The target is an actin-like protein N-terminal domain-containing protein from Eubacteriales.

Target sequence: MNNNPIIIGIDHGYGNIKIAHCCFKTGVAVYDKEPTFKSNLLIYEGRYYLIGEEHKEFISDKMTDSDYYILTLAAVARELNIRRLTSARVHLAAGLPLTWVSEQKDSFRAYLLQNESADFTFRGVEYHVEFAGADIFPQGFSKV

Starting minibinder sequence: DDGSRVEILFEMRLAGRPYYMVRYIDPDGEPYPIMIRKRNNSYEELREIARENAERIKRRRRRQ

In silico complex, binder last:
Amino acid sequence: MNNNPIIIGIDHGYGNIKIAHCCFKTGVAVYDKEPTFKSNLLIYEGRYYLIGEEHKEFISDKMTDSDYYILTLAAVARELNIRRLTSARVHLAAGLPLTWVSEQKDSFRAYLLQNESADFTFRGVEYHVEFAGADIFPQGFSKV
Amino acid sequence: DDGSRVEILFEMRLAGRPYYMVRYIDPDGEPYPIMIRKRNNSYEELREIARENAERIKRRRRRQ
């Protein structure tokens, strides 16, 4: 039987989170009660998160420590949705700006792996994700 | 030849564009994982791109 984790690529940019098929704004708004707007709603551990859309629903250009984890869950959910999966074991291939990596690589990997698994709802669908591992890749550039 | 090399670990797409996920090994044997846009690169082109990015990482590490 094939128990290999699904590799999910996520590029954590300052302005956009990029995944295989699309991108979305790097931003999250937190609510204690379910908001009236339901598009891109993520529910995790009793809190309600509106995940950034293109610019006009961007709530803050400041991020808390927990926001990147929530954005990661949203990115994984979007990729699993394309695969028609609601449960999976995943390995994260995480891109970061090169200026971050010299000081924060090991701590960001541990941060992404802070939980063995996560149960959450995104866009009304319940997901169960098990984290098998993560590798951090600084973003390279070239003059081409 | 300075003894450095680049290894393609795998490929993936991000926002519809293909990337190489590589490990660059510098002349001292130090590994640098780097993601690089795939653009019909030859091995030598890919190694040079990886080297340049590894040098940027090294320079940032040397700041006080």

Binding was never measured, and every structure and effect described here is a computational prediction.

The first design changes the binder by Phe10 to Leu, Leu14 to Lys, Ile34 to Met and Arg56 to Ile. What follows for predicted binding is severe impairment, and the starting sequence remains the incumbent, the best design so far. The variant cannot be placed reliably. Leu14, on the first strand, lies against target Gly9, Asp11, Lys18 and Ile19, a site that may not accommodate lysine, although binder Phe10 and Arg56 also make contacts.

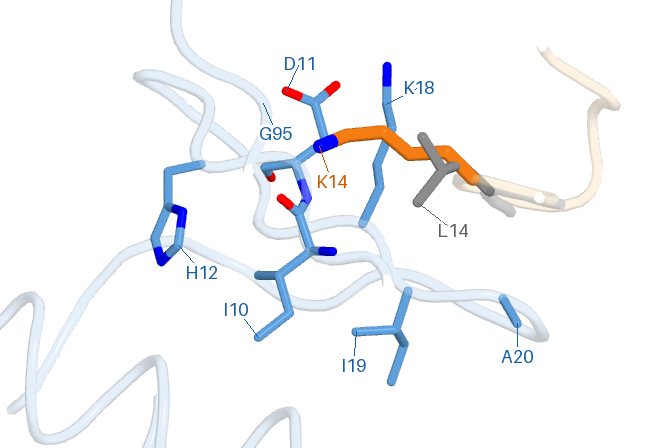
Leu14 to Lys on the earlier pose near target Asp11, Lys18 and Ile19, with the old side chain gray, the new orange and the target blue. Dashes in these pictures mark polar contacts in a single prediction; the text follows the consensus of the predictions, so the two can differ.

Carrying Met21 to Leu, Met35 to Pro, Arg39 to Tyr and Asn53 to Ala, the modelled complex appears far less stable than the incumbent, and its geometry is uncertain. The backbone of Met35, on the third strand, hydrogen-bonds to target Pro138 and Gly140, while helical Asn53 bonds to the backbone of target Phe141. Proline lacks an amide hydrogen and alanine a polar side chain, so both attachments may suffer.

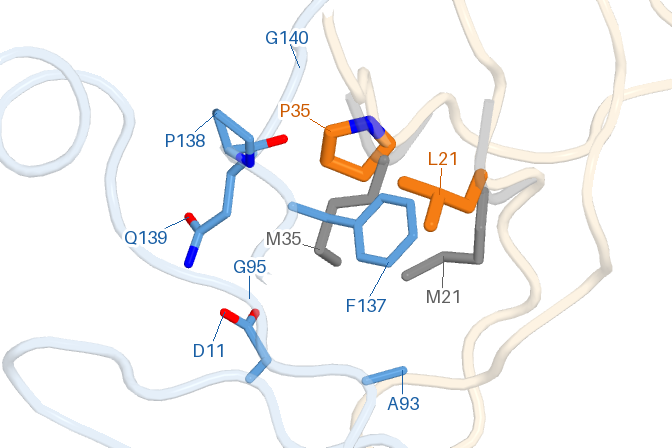
Met35 to Pro and Met21 to Leu on the earlier pose, near target Phe137, Pro138 and Gly140.

Relative to the incumbent, the design with Leu14 to His and Pro33 to Phe is predicted to bind worse. No dependable arrangement emerges, but rings this large may fit poorly where Leu14 meets target Ile19 and third-strand Pro33 meets target Phe137.

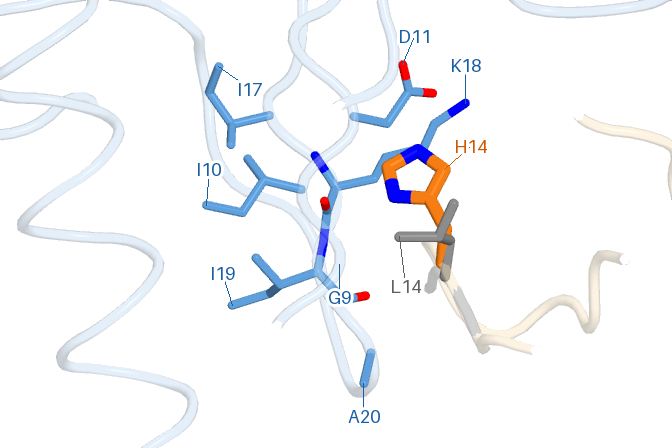
Leu14 to His on the earlier pose, near target Gly9, Lys18 and Ile19.

The binder with Met21 to Leu, Val22 to Phe, Ile34 to Met and Ile57 to Arg is a far stronger predicted hit and becomes the incumbent, carrying all four replacements forward. On the second strand, Leu21 keeps the contact with target Phe137 and adds target Ala93. On the helix, Arg57 still lies along target Pro138 and now hydrogen-bonds to its backbone, as suits a long side chain with a donor tip. Phe22 and Met34 only graze the target, and binder Phe10 gains target Ile7. Closer nonpolar fit and the new bond plausibly help, but no replacement is isolated.

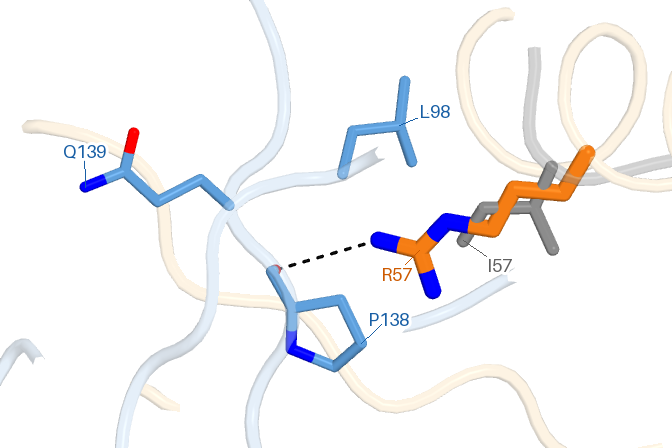
Ile57 to Arg beside target Leu98, Pro138 and Gln139.

As a result of Leu21 to Gln, Met34 to Ile, Asn53 to His and Arg57 to Ile, predicted affinity decreases sharply. The binder adopts a different pose, with Gln21 bonding to target Ser107 and His53 to target Asp67. These contacts apparently cannot compensate for leaving target Phe137 and losing the bonds to target Pro138 and Phe141.

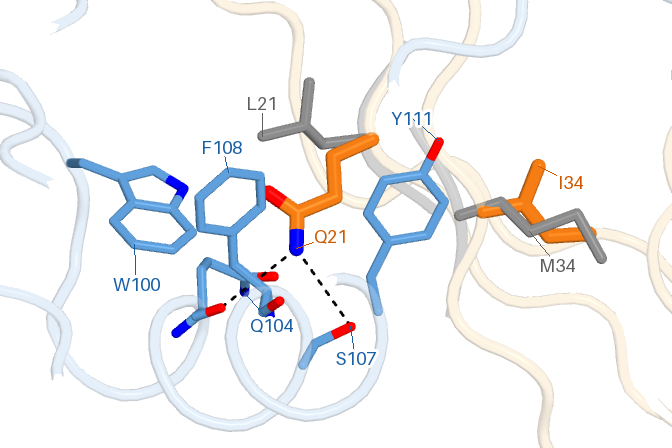
Leu21 to Gln and Met34 to Ile near target Ser107 and Tyr111, with the old binder laid onto the new pose.

Computationally, the binder carrying Asn41 to Asp and Arg62 to Ala binds very unfavorably compared with the incumbent, and its position is unresolved. Neither loop Asn41 nor helical Arg62 touches the target consistently, so contacts do not explain the result.

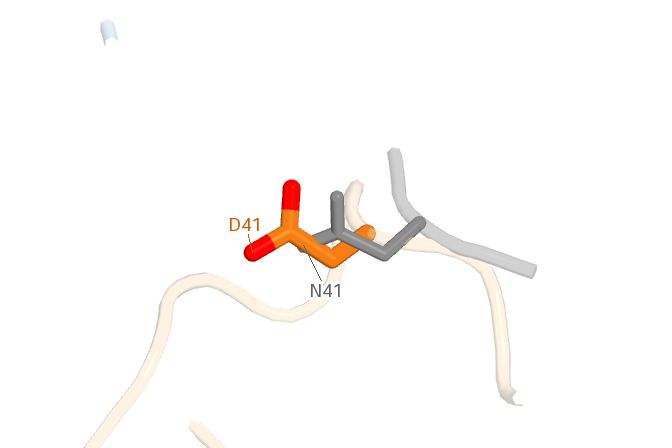
Asn41 to Asp on the earlier pose, with no target residue close enough to draw.

The binder is next changed by Leu21 to Phe, Met34 to Ile, Asn53 to Ala and Arg57 to Ile. Predicted binding is greatly impaired. Phe21 retains target Phe137 but loses Ala93, and neither Ala53 nor Ile57 can hydrogen-bond through its side chain. Binder Tyr19 gains a bond to target Asp11, which seemingly does not offset these losses.

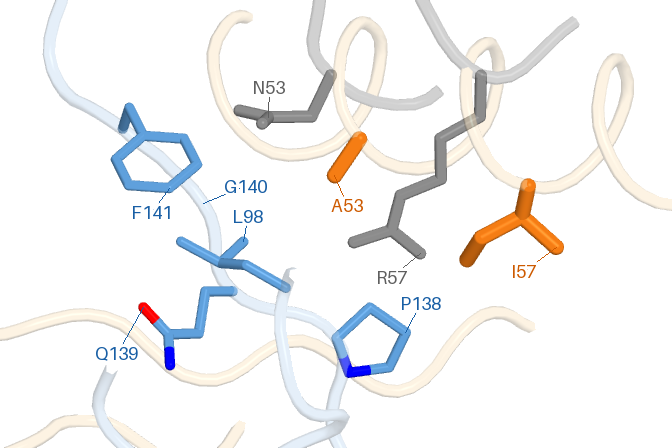
Arg57 to Ile and Asn53 to Ala near target Pro138, Gly140 and Phe141.

With Phe22 to Val, Leu46 to Val, Arg51 to Leu and Glu52 to Arg, the computed complex appears much less stable, with no trustworthy structure. Phe22 merely brushes target Phe137 and the three helix residues make no lasting contact, so the cause may lie within the binder's own fold.

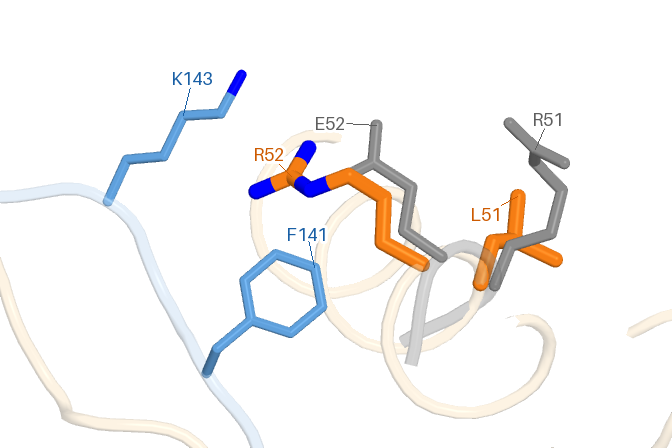
Glu52 to Arg and Arg51 to Leu on the earlier pose, near target Phe141 and Lys143.

Against the incumbent, the design with Leu14 to Tyr and Ile49 to Gln is expected to bind far worse. Its placement is doubtful. Tyrosine may crowd the site beside target Gly9 and Ile19, while glutamine makes the helix more polar where Ile49 meets target Ser142.

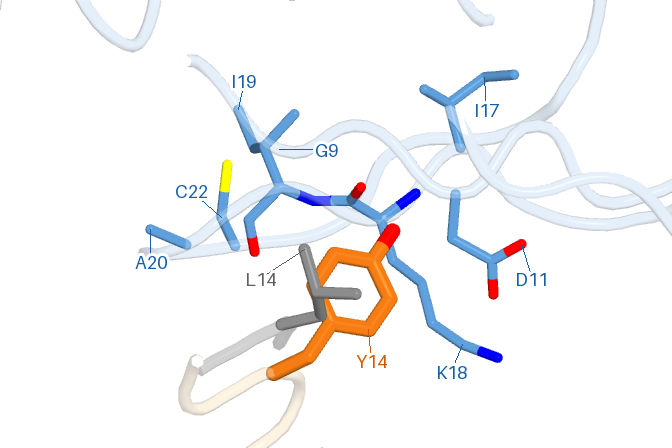
Leu14 to Tyr on the earlier pose, near target Gly9, Lys18 and Ile19.

The binder with Met12 to Leu, Arg13 to Val, Leu14 to Val and Gln64 to Thr is a much weaker predicted hit, without a settled pose. Met12 and Leu14 both cover target Gly9, and shorter side chains may not reach it. Since larger residues at position 14 also accompany losses, leucine's particular shape may matter.

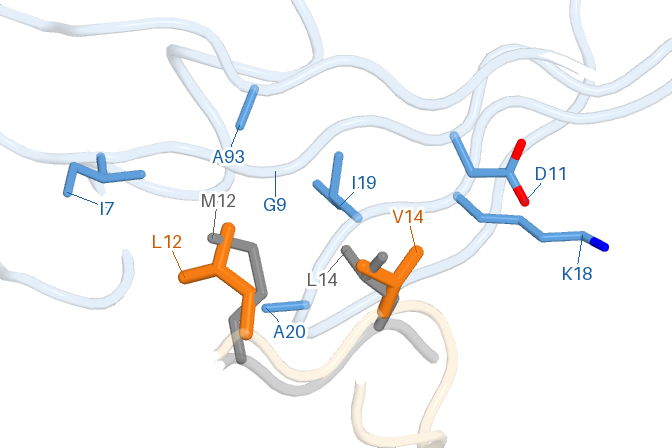
Leu14 to Val and Met12 to Leu near target Gly9, Lys18 and Ile19.

Following Leu9 to Met, Pro33 to Gly, Glu52 to Arg and Arg60 to Gln, expected affinity falls steeply. Met9 preserves the contact with target Phe137, and Arg52 reaches target Val144. Pro33, however, rests against target Lys105, Phe137 and Pro138, whereas glycine hardly engages the target and may loosen the strand.

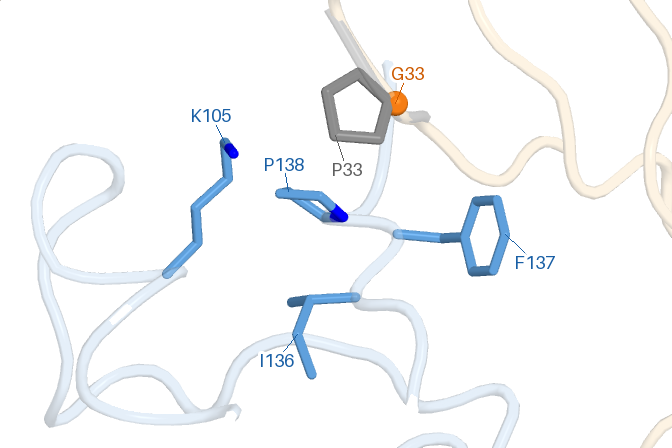
Pro33 to Gly beside target Lys105, Phe137 and Pro138.

In the prediction, the binder carrying Leu21 to Glu, Pro33 to Gln, Met34 to Val and Arg56 to Ser compares very poorly with the incumbent. It finds no convincing position, perhaps because charged and polar groups displace the nonpolar Leu21 and Pro33 around target Phe137.

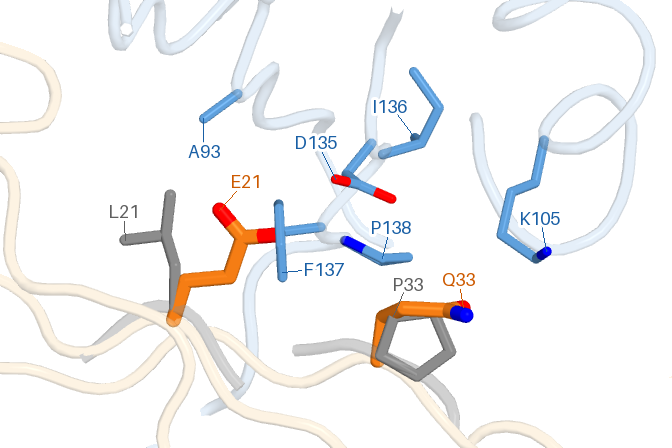
Pro33 to Gln and Leu21 to Glu on the earlier pose, near target Ala93, Phe137 and Pro138.

Another design introduces Leu9 to Val, Leu21 to Tyr, Met35 to Phe and Gln64 to Leu. The predicted consequence is a large loss of binding, with the orientation undetermined. Leu9, Leu21 and Met35 all touch target Phe137. Valine may fall short of it, while rigid rings may not fit where leucine and flexible methionine do.

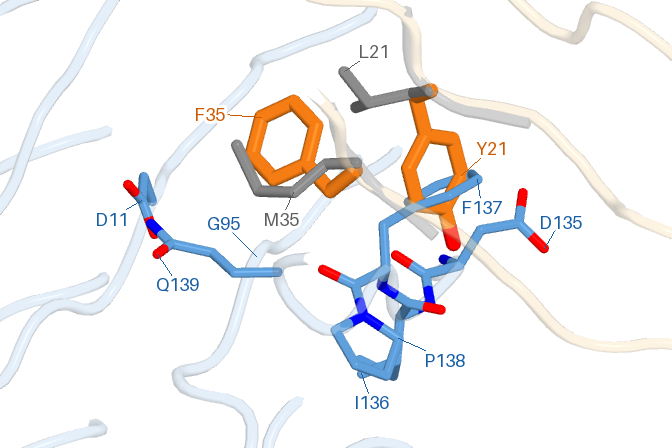
Met35 to Phe and Leu21 to Tyr on the earlier pose, near target Gly95, Phe137 and Gln139.

Carrying Leu21 to Asp and Glu52 to Ile, the modelled complex appears far less stable and is poorly defined. Glu52 has no regular contact, so suspicion falls on Asp21, whose charge would be costly to bury against target Ala93 and Phe137.

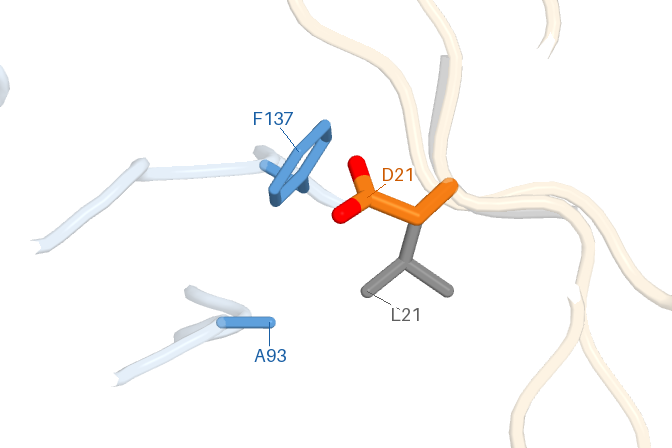
Leu21 to Asp on the earlier pose, beside target Ala93 and Phe137.

Relative to the incumbent, the design with Arg13 to Lys, Leu21 to Gln, Phe22 to Arg and Ile36 to Gln is predicted to bind much worse. No reliable pose is found. Polar side chains may again be unsuitable near target Phe137, and where third-strand Ile36 covers target Gly140.

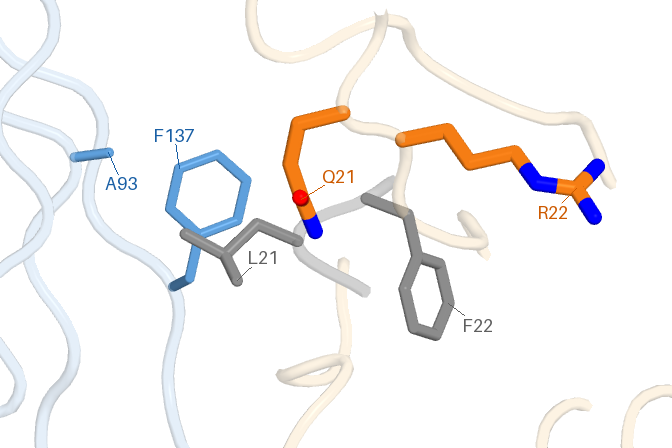
Leu21 to Gln and Phe22 to Arg on the earlier pose, near target Ala93 and Phe137.

The binder with Arg39 to Gly and Asn41 to Asp is a stronger predicted hit, and becomes the incumbent with both replacements. Arg39 only skims target Ser142 and Val144, and neither new loop residue contacts the target steadily. Elsewhere, binder Tyr19 bonds to target Asp11 and binder Ile36 gains target Ser142, although binder Met35 loses target Phe137. The effect may be indirect, through the shape of the loop. Asp41 also appears in a much poorer design, so it is no guarantee of improvement.

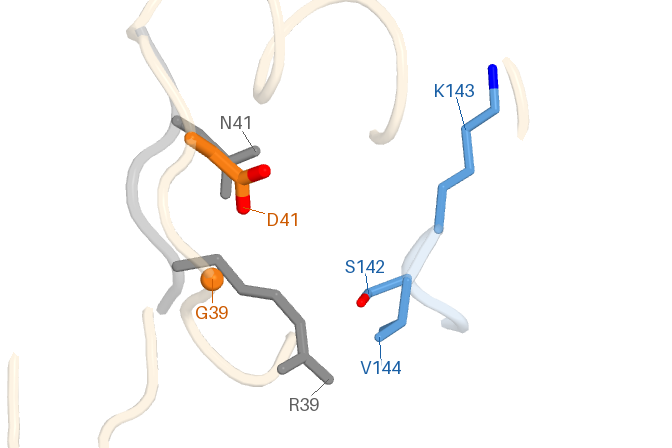
Arg39 to Gly and Asn41 to Asp near target Ser142, Lys143 and Val144.

As a result of Arg56 to Tyr and Arg57 to Asn, predicted affinity drops heavily. Tyr56 preserves the contact with target Phe141, but Asn57 gives up target Leu98 and Pro138, including the hydrogen bond. Asparagine can donate such a bond but is probably too short. Binder Tyr19 also loses target Asp11.

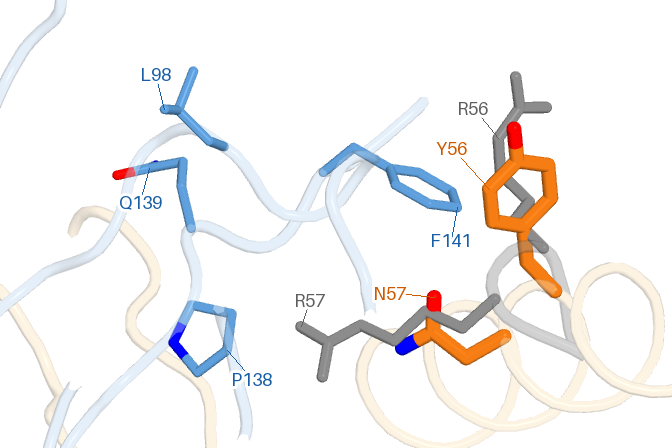
Arg57 to Asn and Arg56 to Tyr near target Leu98, Pro138 and Phe141.

Computationally, the binder carrying Tyr19 to Asp, Pro33 to Tyr, Met34 to Tyr and Asn53 to Tyr binds far less favorably than the incumbent and cannot be located with confidence. Asp19 would face the like charge of target Asp11, and tyrosines may crowd the sites of Pro33 and Asn53 along target Pro138 to Phe141.

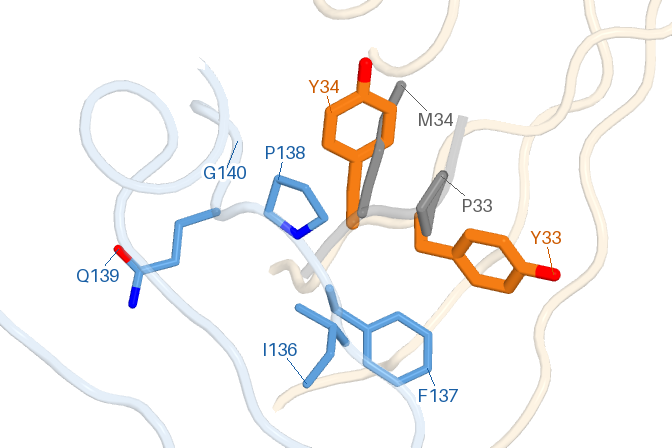
Pro33 to Tyr and Met34 to Tyr on the earlier pose, near target Phe137, Pro138 and Gly140.

The best design overall combines Leu21, Phe22, Met34, Gly39, Asp41 and Arg57. It is predicted to bind far better than the starting sequence, with a confidently modelled interface.

Final sequence: DDGSRVEILFEMRLAGRPYYLFRYIDPDGEPYPMMIRKGNDSYEELREIARENAERRKRRRRRQ

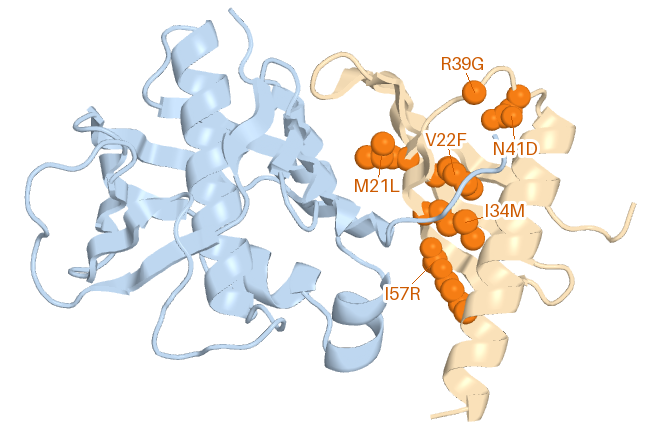
The final complex, with the target pale blue, the binder pale orange and the side chains that differ from the start as orange spheres.

The predictions favor a binder that covers the target's nonpolar strand surface and hydrogen-bonds to its exposed backbone. Binder Leu9, Phe10 and Leu21 surround target Phe137, with the latter two reaching Ala93, while binder Met12 and Leu14 cover target Gly9. Compact Pro33 and flexible Met35 line the target stretch around Pro138. Backbone bonds join binder Ala15 to target Ile19, and binder Met35 to target Pro138 and Gly140. Among polar side chains, the predictions prefer a short amide at 53 for target Phe141, a long donor at 57 for target Pro138, and tyrosine at 19 for target Asp11.

They disfavor polar, charged or aromatic residues at binder position 21, departures from Leu14, Pro33 or Asn53, proline or phenylalanine at 35, and shorter side chains at 57. Because every design changes several residues together, these preferences remain inferences, and even positions without target contacts can alter the predicted outcome.